# Side-chain replacements in an antibody against a bAvd-like protein

The target is a bacterial bAvd-like domain-containing protein: MSELPIIQRTHDLIKWYVPILNKLPRDHKFMLGDRIVSALYDLLEGLVRARYSRDKLDLLQSLNAQLSVLRHQTRLLLDFELISSKRFQFANQHLDAIGSELGGWIKRQQTFRPVEAA

The starting antibody Fv, numbered sequentially along each chain, is: VH: EVQLVESGGGLVQPGGSLRLSCAASGFTFDDYDMNWVRQAPGKGLEWVGQIDTESDSYTTHYAESVKGRFTISRDDSKNSLYLQMNSLKTEDTAVYYCARANFQASYSFDYWGQGTTVTVSS VL: DIVMTQTPLSLSVTPGQPASISCKSSQSLLNYEGIDYLNWVLQKPGQSPQRLIYEADERSSGVPDRFSGSGSGTDFTLKISRVEAEDVGVYYCMQNRRGYTFGQGTKLEIK

Computed backbone of the complex, before any changes:
């Protein structure tokens, strides 16, 4: 039973990001930190649901918007000096990899047509 | 303003004991790993040990030169870091600094105290 | 254990001239995130140590831009573009990739 690469990448991002968020100063941990944790778990859950959905294009497009939210939230960590510029670049590399996989998945849904297979 | 103030240094004979304190102010002490660093007269800096925060179960870490003889503790309600030094040796003669590790800056020591002097001599 | 070696151990500089201090580690300080766990610490005469640089090249707040760190892996350099009288003291590199280990220190003096 193999896992989809995008889901594995999201697992890896969560395993890296969550310990950093847990170490945020309290003023940010329970505000921005909690929002990012929630967004990360929502992304993973949404990708798992998309795997098992027959008509998944709308869900995938909403997950692409979720990635944009995560990018903005990650930028806020940098702006508030809560991560270094090097950790910001690392997070963005992971988000970009997930975004590339998601974009490819969306494109395959747009070009695959059941009526054309008949 | 972040401040760290060490106290409790003094003259002690080999084999004796001494307890150092570091009083913290100007920041949320509970959020930071805290460290002891020492400097023998005319010598360089040597890391002594660290105590983690409550979220990491107050785990302690020690340099090999002091393991088994020194014990680091903290009291978050008093914003205080402690170093209990037992079985002291002449090699332990040094100025002892407390230092705050900043996780967001890769655990670098962003603030240091003024130091307290320990002299181990017959 | 990671051994930190500084060169030179002593440096005498005319004011306004540049200074350069080398630090070499026995093992790589670079992690998977692309962060070098190398710090520069200054101890001015009669004072406590203070952080100058962390992550090899990140200046601490309030440190003048004439101080710069560079290098990666095992070889690191601290440069002062124009030495001023207030820069005198002992400069230490410190690794924090595996525990904490300081170099021997480099004493900077003004001619």
């Amino acid at each position: 039973m193999s896992e989809l690469p995008i889901i594995q990448r999201t697992h890896d991002l969560i395993k890296w990001y969550v310990p950093i968020l847990n170490k945020l100063p309290r003023d940010h941990k329970f505000m921005l930190g909690d929002r990012i944790v929630s967004a990360l778990y929502d992304l993973l859950e949404g990708l798992v649901r998309a795997r098992y959905s027959r008509d998944k294009l709308d869900l995938l497009q909403s997950l692409n918007a979720q990635l944009s939210v995560l990018r903005h939230q990650t930028r806020l960590l940098l702006d508030f000096e809560l991560i270094s510029s090097k950790r910001f670049q690392f997070a963005n590399q992971h988000l970009d990899a997930i975004g590339s996989e998601l974009g490819g998945w969306i494109k395959r849904q747009q070009t695959f047509r059941p009526v054309e297979a008949a | 303003e972040v401040q760290l103030v060490e106290s409790g240094g003094g003259l002690v004979q080999p084999g004796g004991s001494l307890r150092l304190s570091c009083a913290a102010s100007g920041f949320t002490f509970d959020d930071y790993d805290m460290n002891w660093v020492r400097q023998a007269p005319g010598k360089g800096l040597e890391w002594v040990g660290q105590i983690d925060t409550e979220s990491d179960s107050y785990t302690t870490h020690y340099a090999e030169s002091v393991k088994g003889r020194f014990t680091i503790s903290r009291d978050d309600s008093k914003n205080s870091l402690y170093l209990q030094m037992n079985s002291l040796k002449t090699e332990d003669t040094a100025v002892y600094y407390c230092a705050r590790a900043n996780f967001q800056a890769s655990y670098s020591f962003d603030y240091w105290g003024q130091g307290t002097t320990v002299t181990v001599s017959s | 254990d990671i051994v930190m070696t500084q060169t030179p151990l002593s440096l005498s500089v005319t004011p306004g001239q540049p200074a350069s201090i080398s630090c070499k580690s026995s093992q790589s300080l670079l992690n998977y995130e692309g962060i070098d766990y190398l710090n520069w610490v200054l101890q001015k005469p009669g004072q406590s140590p203070q952080r100058l640089i962390y992550e090899a090249d990140e200046r601490s707040s309030g440190v003048p831009d004439r101080f710069s760190g560079s290098g990666s892996g095992t070889d690191f350099t601290l440069k002062i573009s124009r030495v001023e009288a207030e820069d005198v003291g002992v400069y230490y590199c410190m690794q924090n990739r595996r525990g904490y280990t300081f170099g021997q220190g480099t004493k900077l003096e003004i001619k």

Every structure here, and every gain, loss or tie in binding, is computed rather than measured.

## The light chain's CDR3

Versus the starting design, the light R98Y mutant is probably the stronger binder. Neither arginine nor tyrosine makes a lasting contact with the target here, and light Glu58 loses its hydrogen bond to target Ser85, so the contacts do not explain the gain. This mutant becomes the incumbent, the best design so far, on which the next is built.

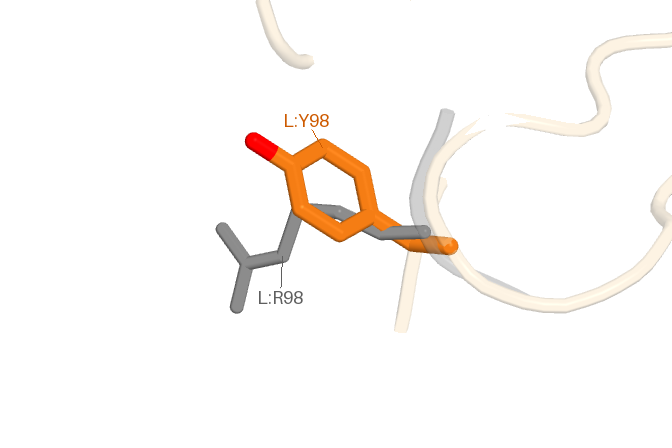
Light R98Y, with the old side chain gray and the new one orange; target residues, blue in close-ups, are too distant to appear. Only one of the repeated predictions is pictured each time, with dashes for its possible hydrogen bonds; the discussion ignores those that don't recur across predictions.

For binding to the target, light R97Y is predicted to be neutral. Like its neighbor, this position has no steady hold on the target before or after, yet the same replacement brings no benefit. Light Arg97 stays.

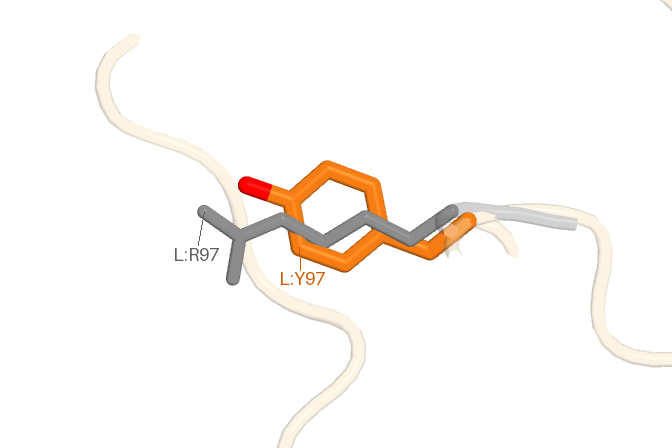
Light R97Y, with no target residue near enough to draw.

## The CDR1 loops and heavy Gln104

Owing to heavy D30S + light Y32S, the modelled complex weakens greatly. In the incumbent, heavy Asp30 forms a salt bridge with target Arg26, and light Tyr32 rests against target Trp16 and Phe90. The mutant cannot be placed reliably on the target and is dropped. Serine supplies neither a charge nor a ring, and either loss could be responsible.

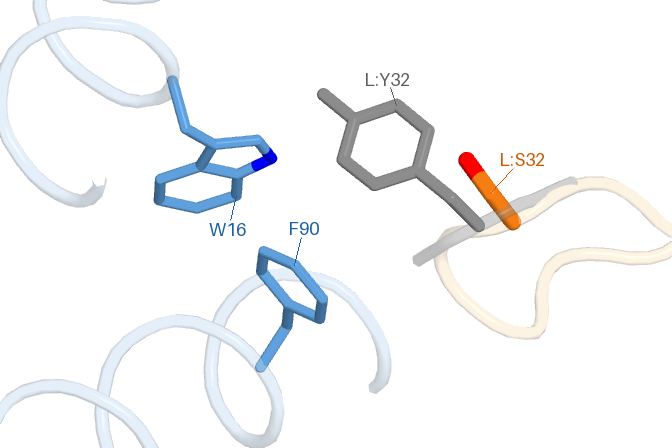
Light Y32S beside target Trp16 and Phe90.

If heavy Q104F were made, binding would probably be little changed. Glutamine at this CDR3 position lies against target Pro25 and Leu82, whereas phenylalanine keeps only Leu82. Elsewhere, light Glu58 regains its bond to target Ser85. The ring seems to offer no net advantage, and the incumbent stands.

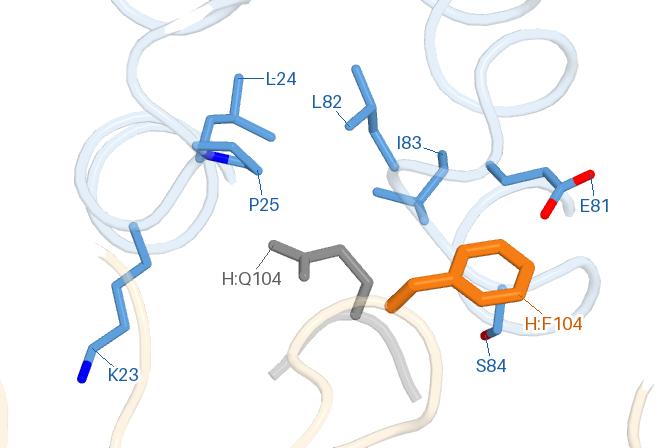
Heavy Q104F among target residues including Lys23, Pro25 and Leu82.

Versus the incumbent, the light E33D mutant is probably a far weaker binder. Light Glu33 hydrogen-bonds to target Trp16, forms a salt bridge with Arg87 and leans on Phe90. With aspartate, no dependable binding arrangement emerges. The charge is the same, which suggests that a side chain one carbon shorter cannot reach these partners properly. Glutamate is kept.

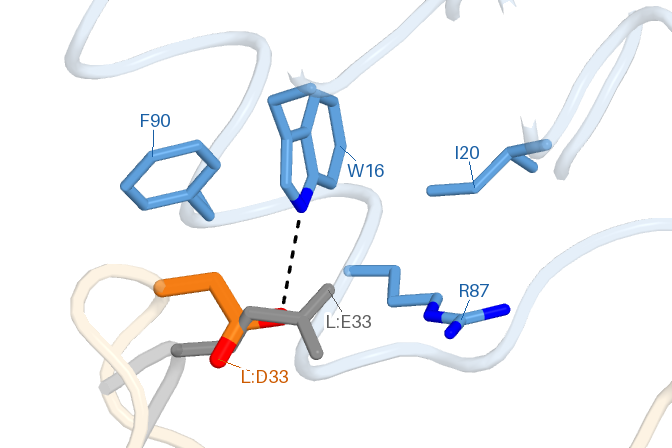
Light E33D with target Trp16, Ile20, Arg87 and Phe90.

Light G34Y + Y37D is predicted to be severely detrimental to binding. Light Gly34 grazes target Lys86 and light Tyr37 hydrogen-bonds to target Arg87, but how the mutant sits is uncertain. A ring in place of glycine may crowd the loop, or aspartate may fall short of the arginine. Neither replacement is carried forward.

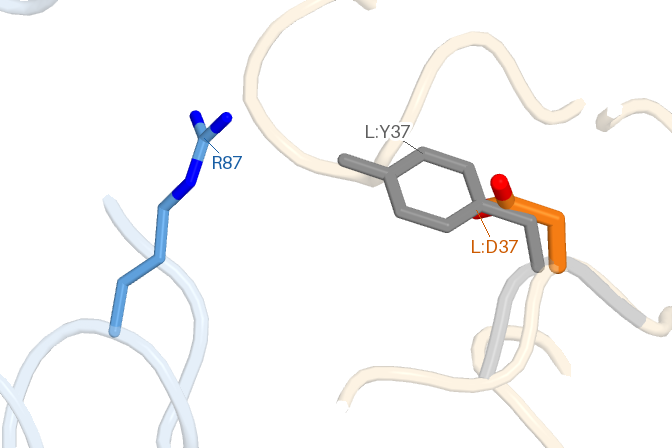
Light Y37D near target Arg87.

## Around target Lys23 and Lys86

Owing to heavy D52K + T53R, the complex is expected to strengthen. In this CDR2 pair, position 52 has no stable target contact with either side chain, and position 53 only brushes target Lys23 before and after. Light Glu58 recovers its bond to target Ser85, while heavy Gln104 leaves target Pro25. These shifts do not clearly explain why added positive charge near a lysine should help, and neither replacement can be credited alone. Both enter the incumbent.

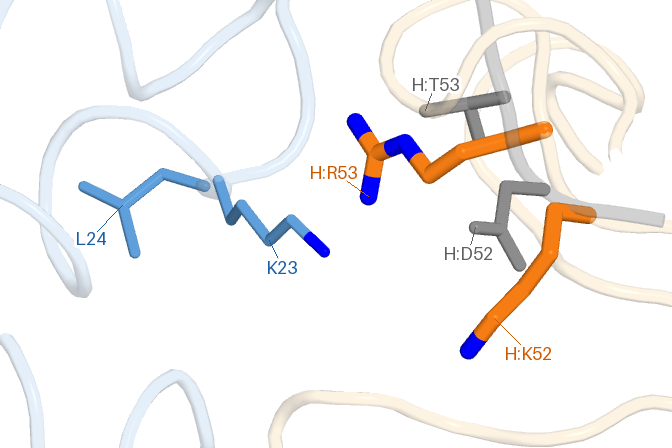
Heavy D52K + T53R with target Lys23 and Leu24.

If heavy Q104T were made, binding would probably stay about the same. Glutamine now only skims target Lys23, Leu24 and Leu82, while threonine settles against Leu82. Heavy Arg53 also comes to rest on target Lys23, and light Glu58 gains a salt bridge to target Lys86. With both a large ring and a small polar group tolerated, position 104 looks permissive. Glutamine remains.

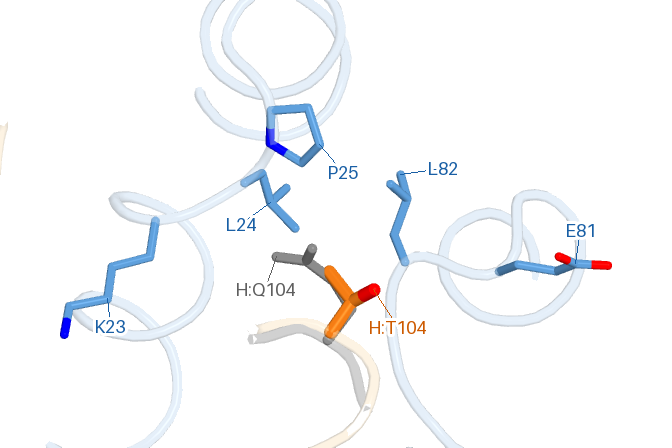
Heavy Q104T among target residues including Lys23, Leu24 and Leu82.

Versus the incumbent, the heavy Y107L + light I35V mutant probably binds much more weakly. Heavy position 107 has no consistent target contact either way. Light Ile35 presses against target Lys86 and Arg87, which the smaller valine hardly reaches. Lost packing on their long carbon stems is a plausible cause, though the heavy replacement may contribute. New contacts from heavy Arg53 to target Lys23 and light Tyr37 to target Arg87 do not compensate, and the pair is discarded.

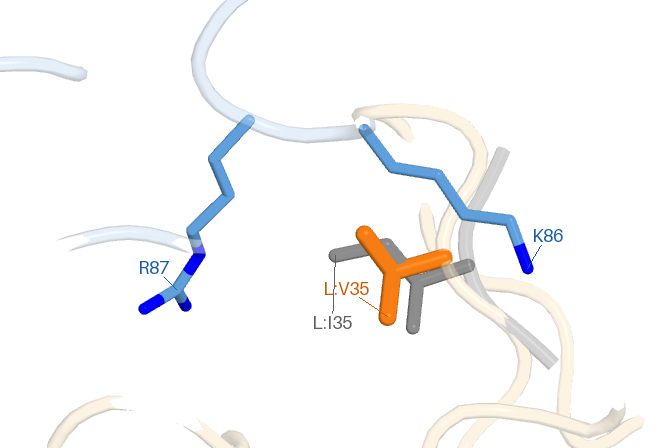
Light I35V beside target Lys86 and Arg87.

## The heavy chain's CDR3

For binding, heavy F103W is predicted to be detrimental. Phenylalanine lies against target Lys23, and tryptophan spreads onto Ile20 and Leu24 as well. Heavy Arg53 and light Tyr37 gain the same contacts as in the previous mutant, while light Glu58 loses its bond to target Ser85. Touching more need not mean fitting better: the larger ring may unsettle its surroundings. It is not kept.

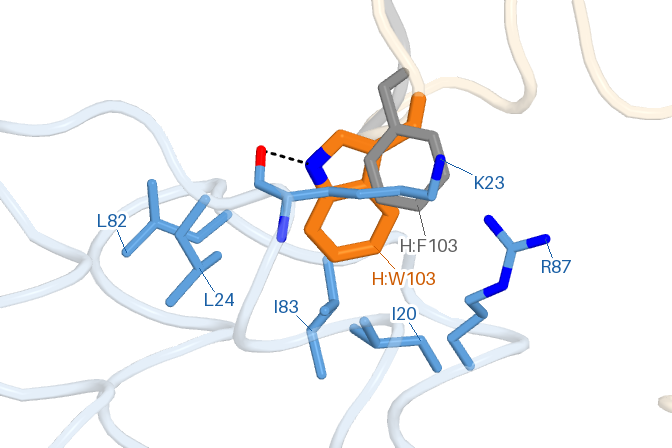
Heavy F103W among target residues including Ile20, Lys23 and Leu24.

Owing to heavy F103Q, the modelled complex weakens. Glutamine still meets target Lys23, so the contacts alone give no reason. A flexible polar side chain presumably covers the lysine's stem less well than a flat ring, and phenylalanine stays.

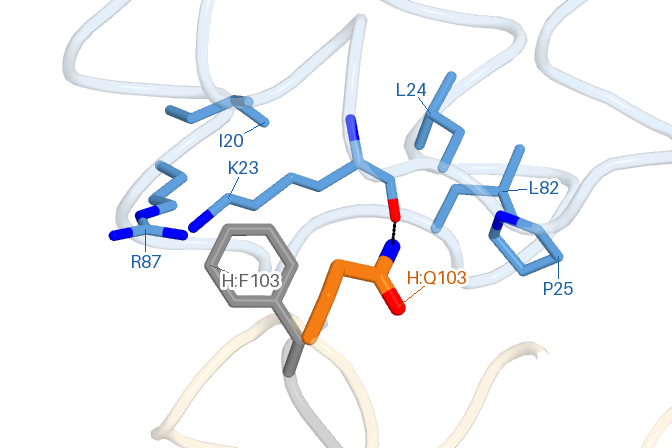
Heavy F103Q among target residues including Ile20, Lys23 and Leu82.

If heavy Y107D were made, binding would probably improve. Neither residue holds the target directly, but heavy Arg53 now nestles against target Lys23 and light Glu58 forms a salt bridge with target Lys86. Both contacts also appear with the neutral heavy Q104T, so they are an incomplete explanation. Longer-range attraction to this positively charged site may help. Heavy Asp107 joins the incumbent.

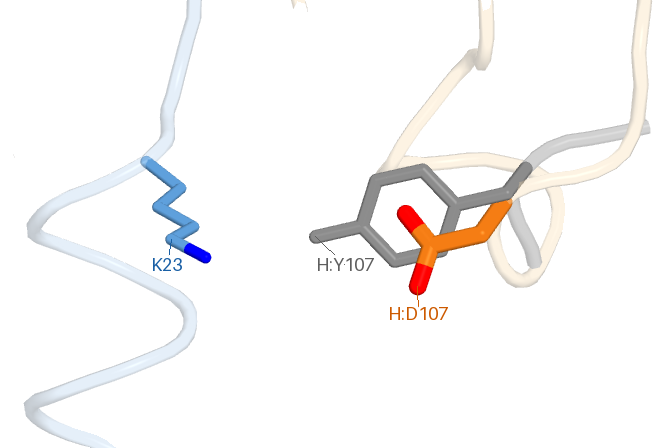
Heavy Y107D with target Lys23.

Versus this incumbent, the heavy F103L mutant is probably a far weaker binder. Phenylalanine here covers target Ile20 and Lys23, while leucine retains only Lys23. Heavy Asp31 also loses its packing against target Arg26, and heavy Arg53 parts from target Lys23. Taken with tryptophan and glutamine, this suggests that the site needs phenylalanine's size and shape, beyond simple hydrophobicity. The incumbent stands.

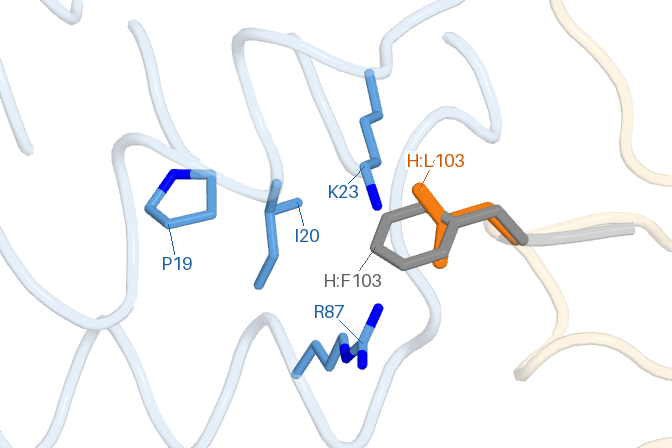
Heavy F103L with target Pro19, Ile20, Lys23 and Arg87.

## Around target Arg26, Phe90 and Ser84

Heavy D31Y + light Y32S is predicted to be highly detrimental. Heavy position 31 trades its salt bridge and packing with target Arg26 for contact with Pro25 and a hydrogen bond to Asp27. Light position 32 loses target Trp16 and scarcely reaches Phe90. Heavy CDR3 shifts too: Phe103 moves from target Ile20 and Lys23 to Pro25, and heavy Gln104 switches its hydrogen bond from the backbone of target Lys23 to that of Glu81. Both mutants containing light Y32S fare badly, which hints that the ring matters, but neither isolates it. The pair is dropped.

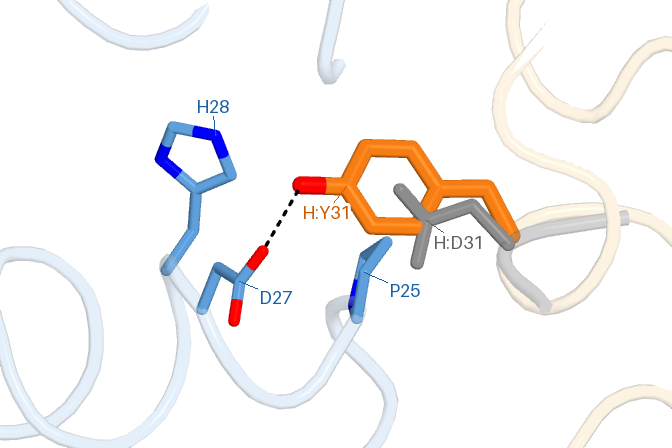
Heavy D31Y near target Pro25, Asp27 and His28, with the old binder laid onto the new pose.

If light E55Y were made, binding would probably be badly compromised. This CDR2 glutamate hydrogen-bonds to target Ser84 and has a backbone hydrogen bond with Lys86. Tyrosine merely lies against both, so bulk appears to be a poor substitute for those bonds. Light Glu58 also loses its salt bridge to target Lys86, and heavy Arg53 its packing on target Lys23. Glutamate is retained.

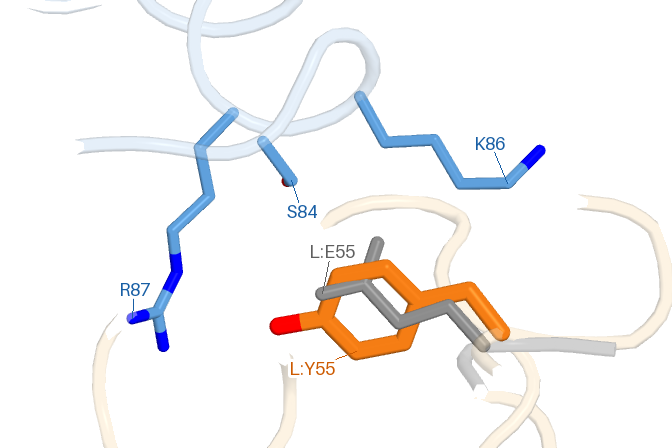
Light E55Y with target Ser84, Lys86 and Arg87.

## The whole interface

The best design carries heavy D52K + T53R + Y107D and light R98Y. It is predicted to bind far better than the start, with a confidently modelled interface: VH: EVQLVESGGGLVQPGGSLRLSCAASGFTFDDYDMNWVRQAPGKGLEWVGQIKRESDSYTTHYAESVKGRFTISRDDSKNSLYLQMNSLKTEDTAVYYCARANFQASDSFDYWGQGTTVTVSS VL: DIVMTQTPLSLSVTPGQPASISCKSSQSLLNYEGIDYLNWVLQKPGQSPQRLIYEADERSSGVPDRFSGSGSGTDFTLKISRVEAEDVGVYYCMQNRYGYTFGQGTKLEIK

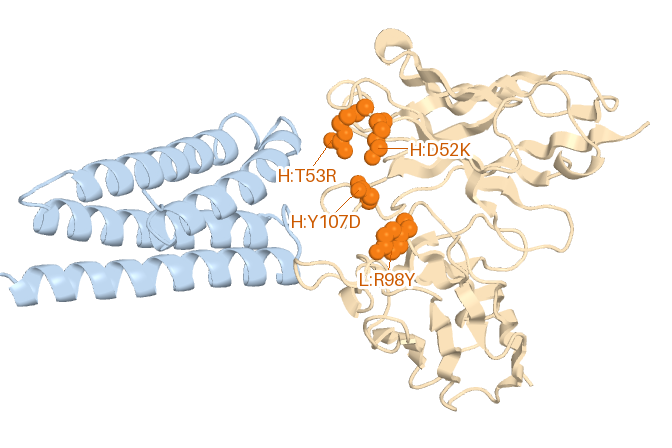
The final complex, with the target pale blue, the binder pale orange and side chains that differ from the start as orange spheres.

The predictions favor acidic side chains facing this basic site: heavy Asp31 at target Arg26, heavy Asp56 at target Lys23, light Glu33 at target Arg87 and Trp16, and light Glu55, Asp57 and Glu58 along target Ser84 to Lys86. They also favor closely fitted packing from heavy Phe103 on target Ile20 and Lys23. On the evidence of paired replacements only, the same goes for light Tyr32 on target Trp16 and Phe90, and light Ile35 on target Lys86 and Arg87.

They disfavor shortening light Glu33, making light Glu55 aromatic or replacing heavy Phe103, whereas heavy position 104 accepts varied side chains. The predicted gains all come from positions with little or no direct target contact when replaced, with the main contact residues left in place.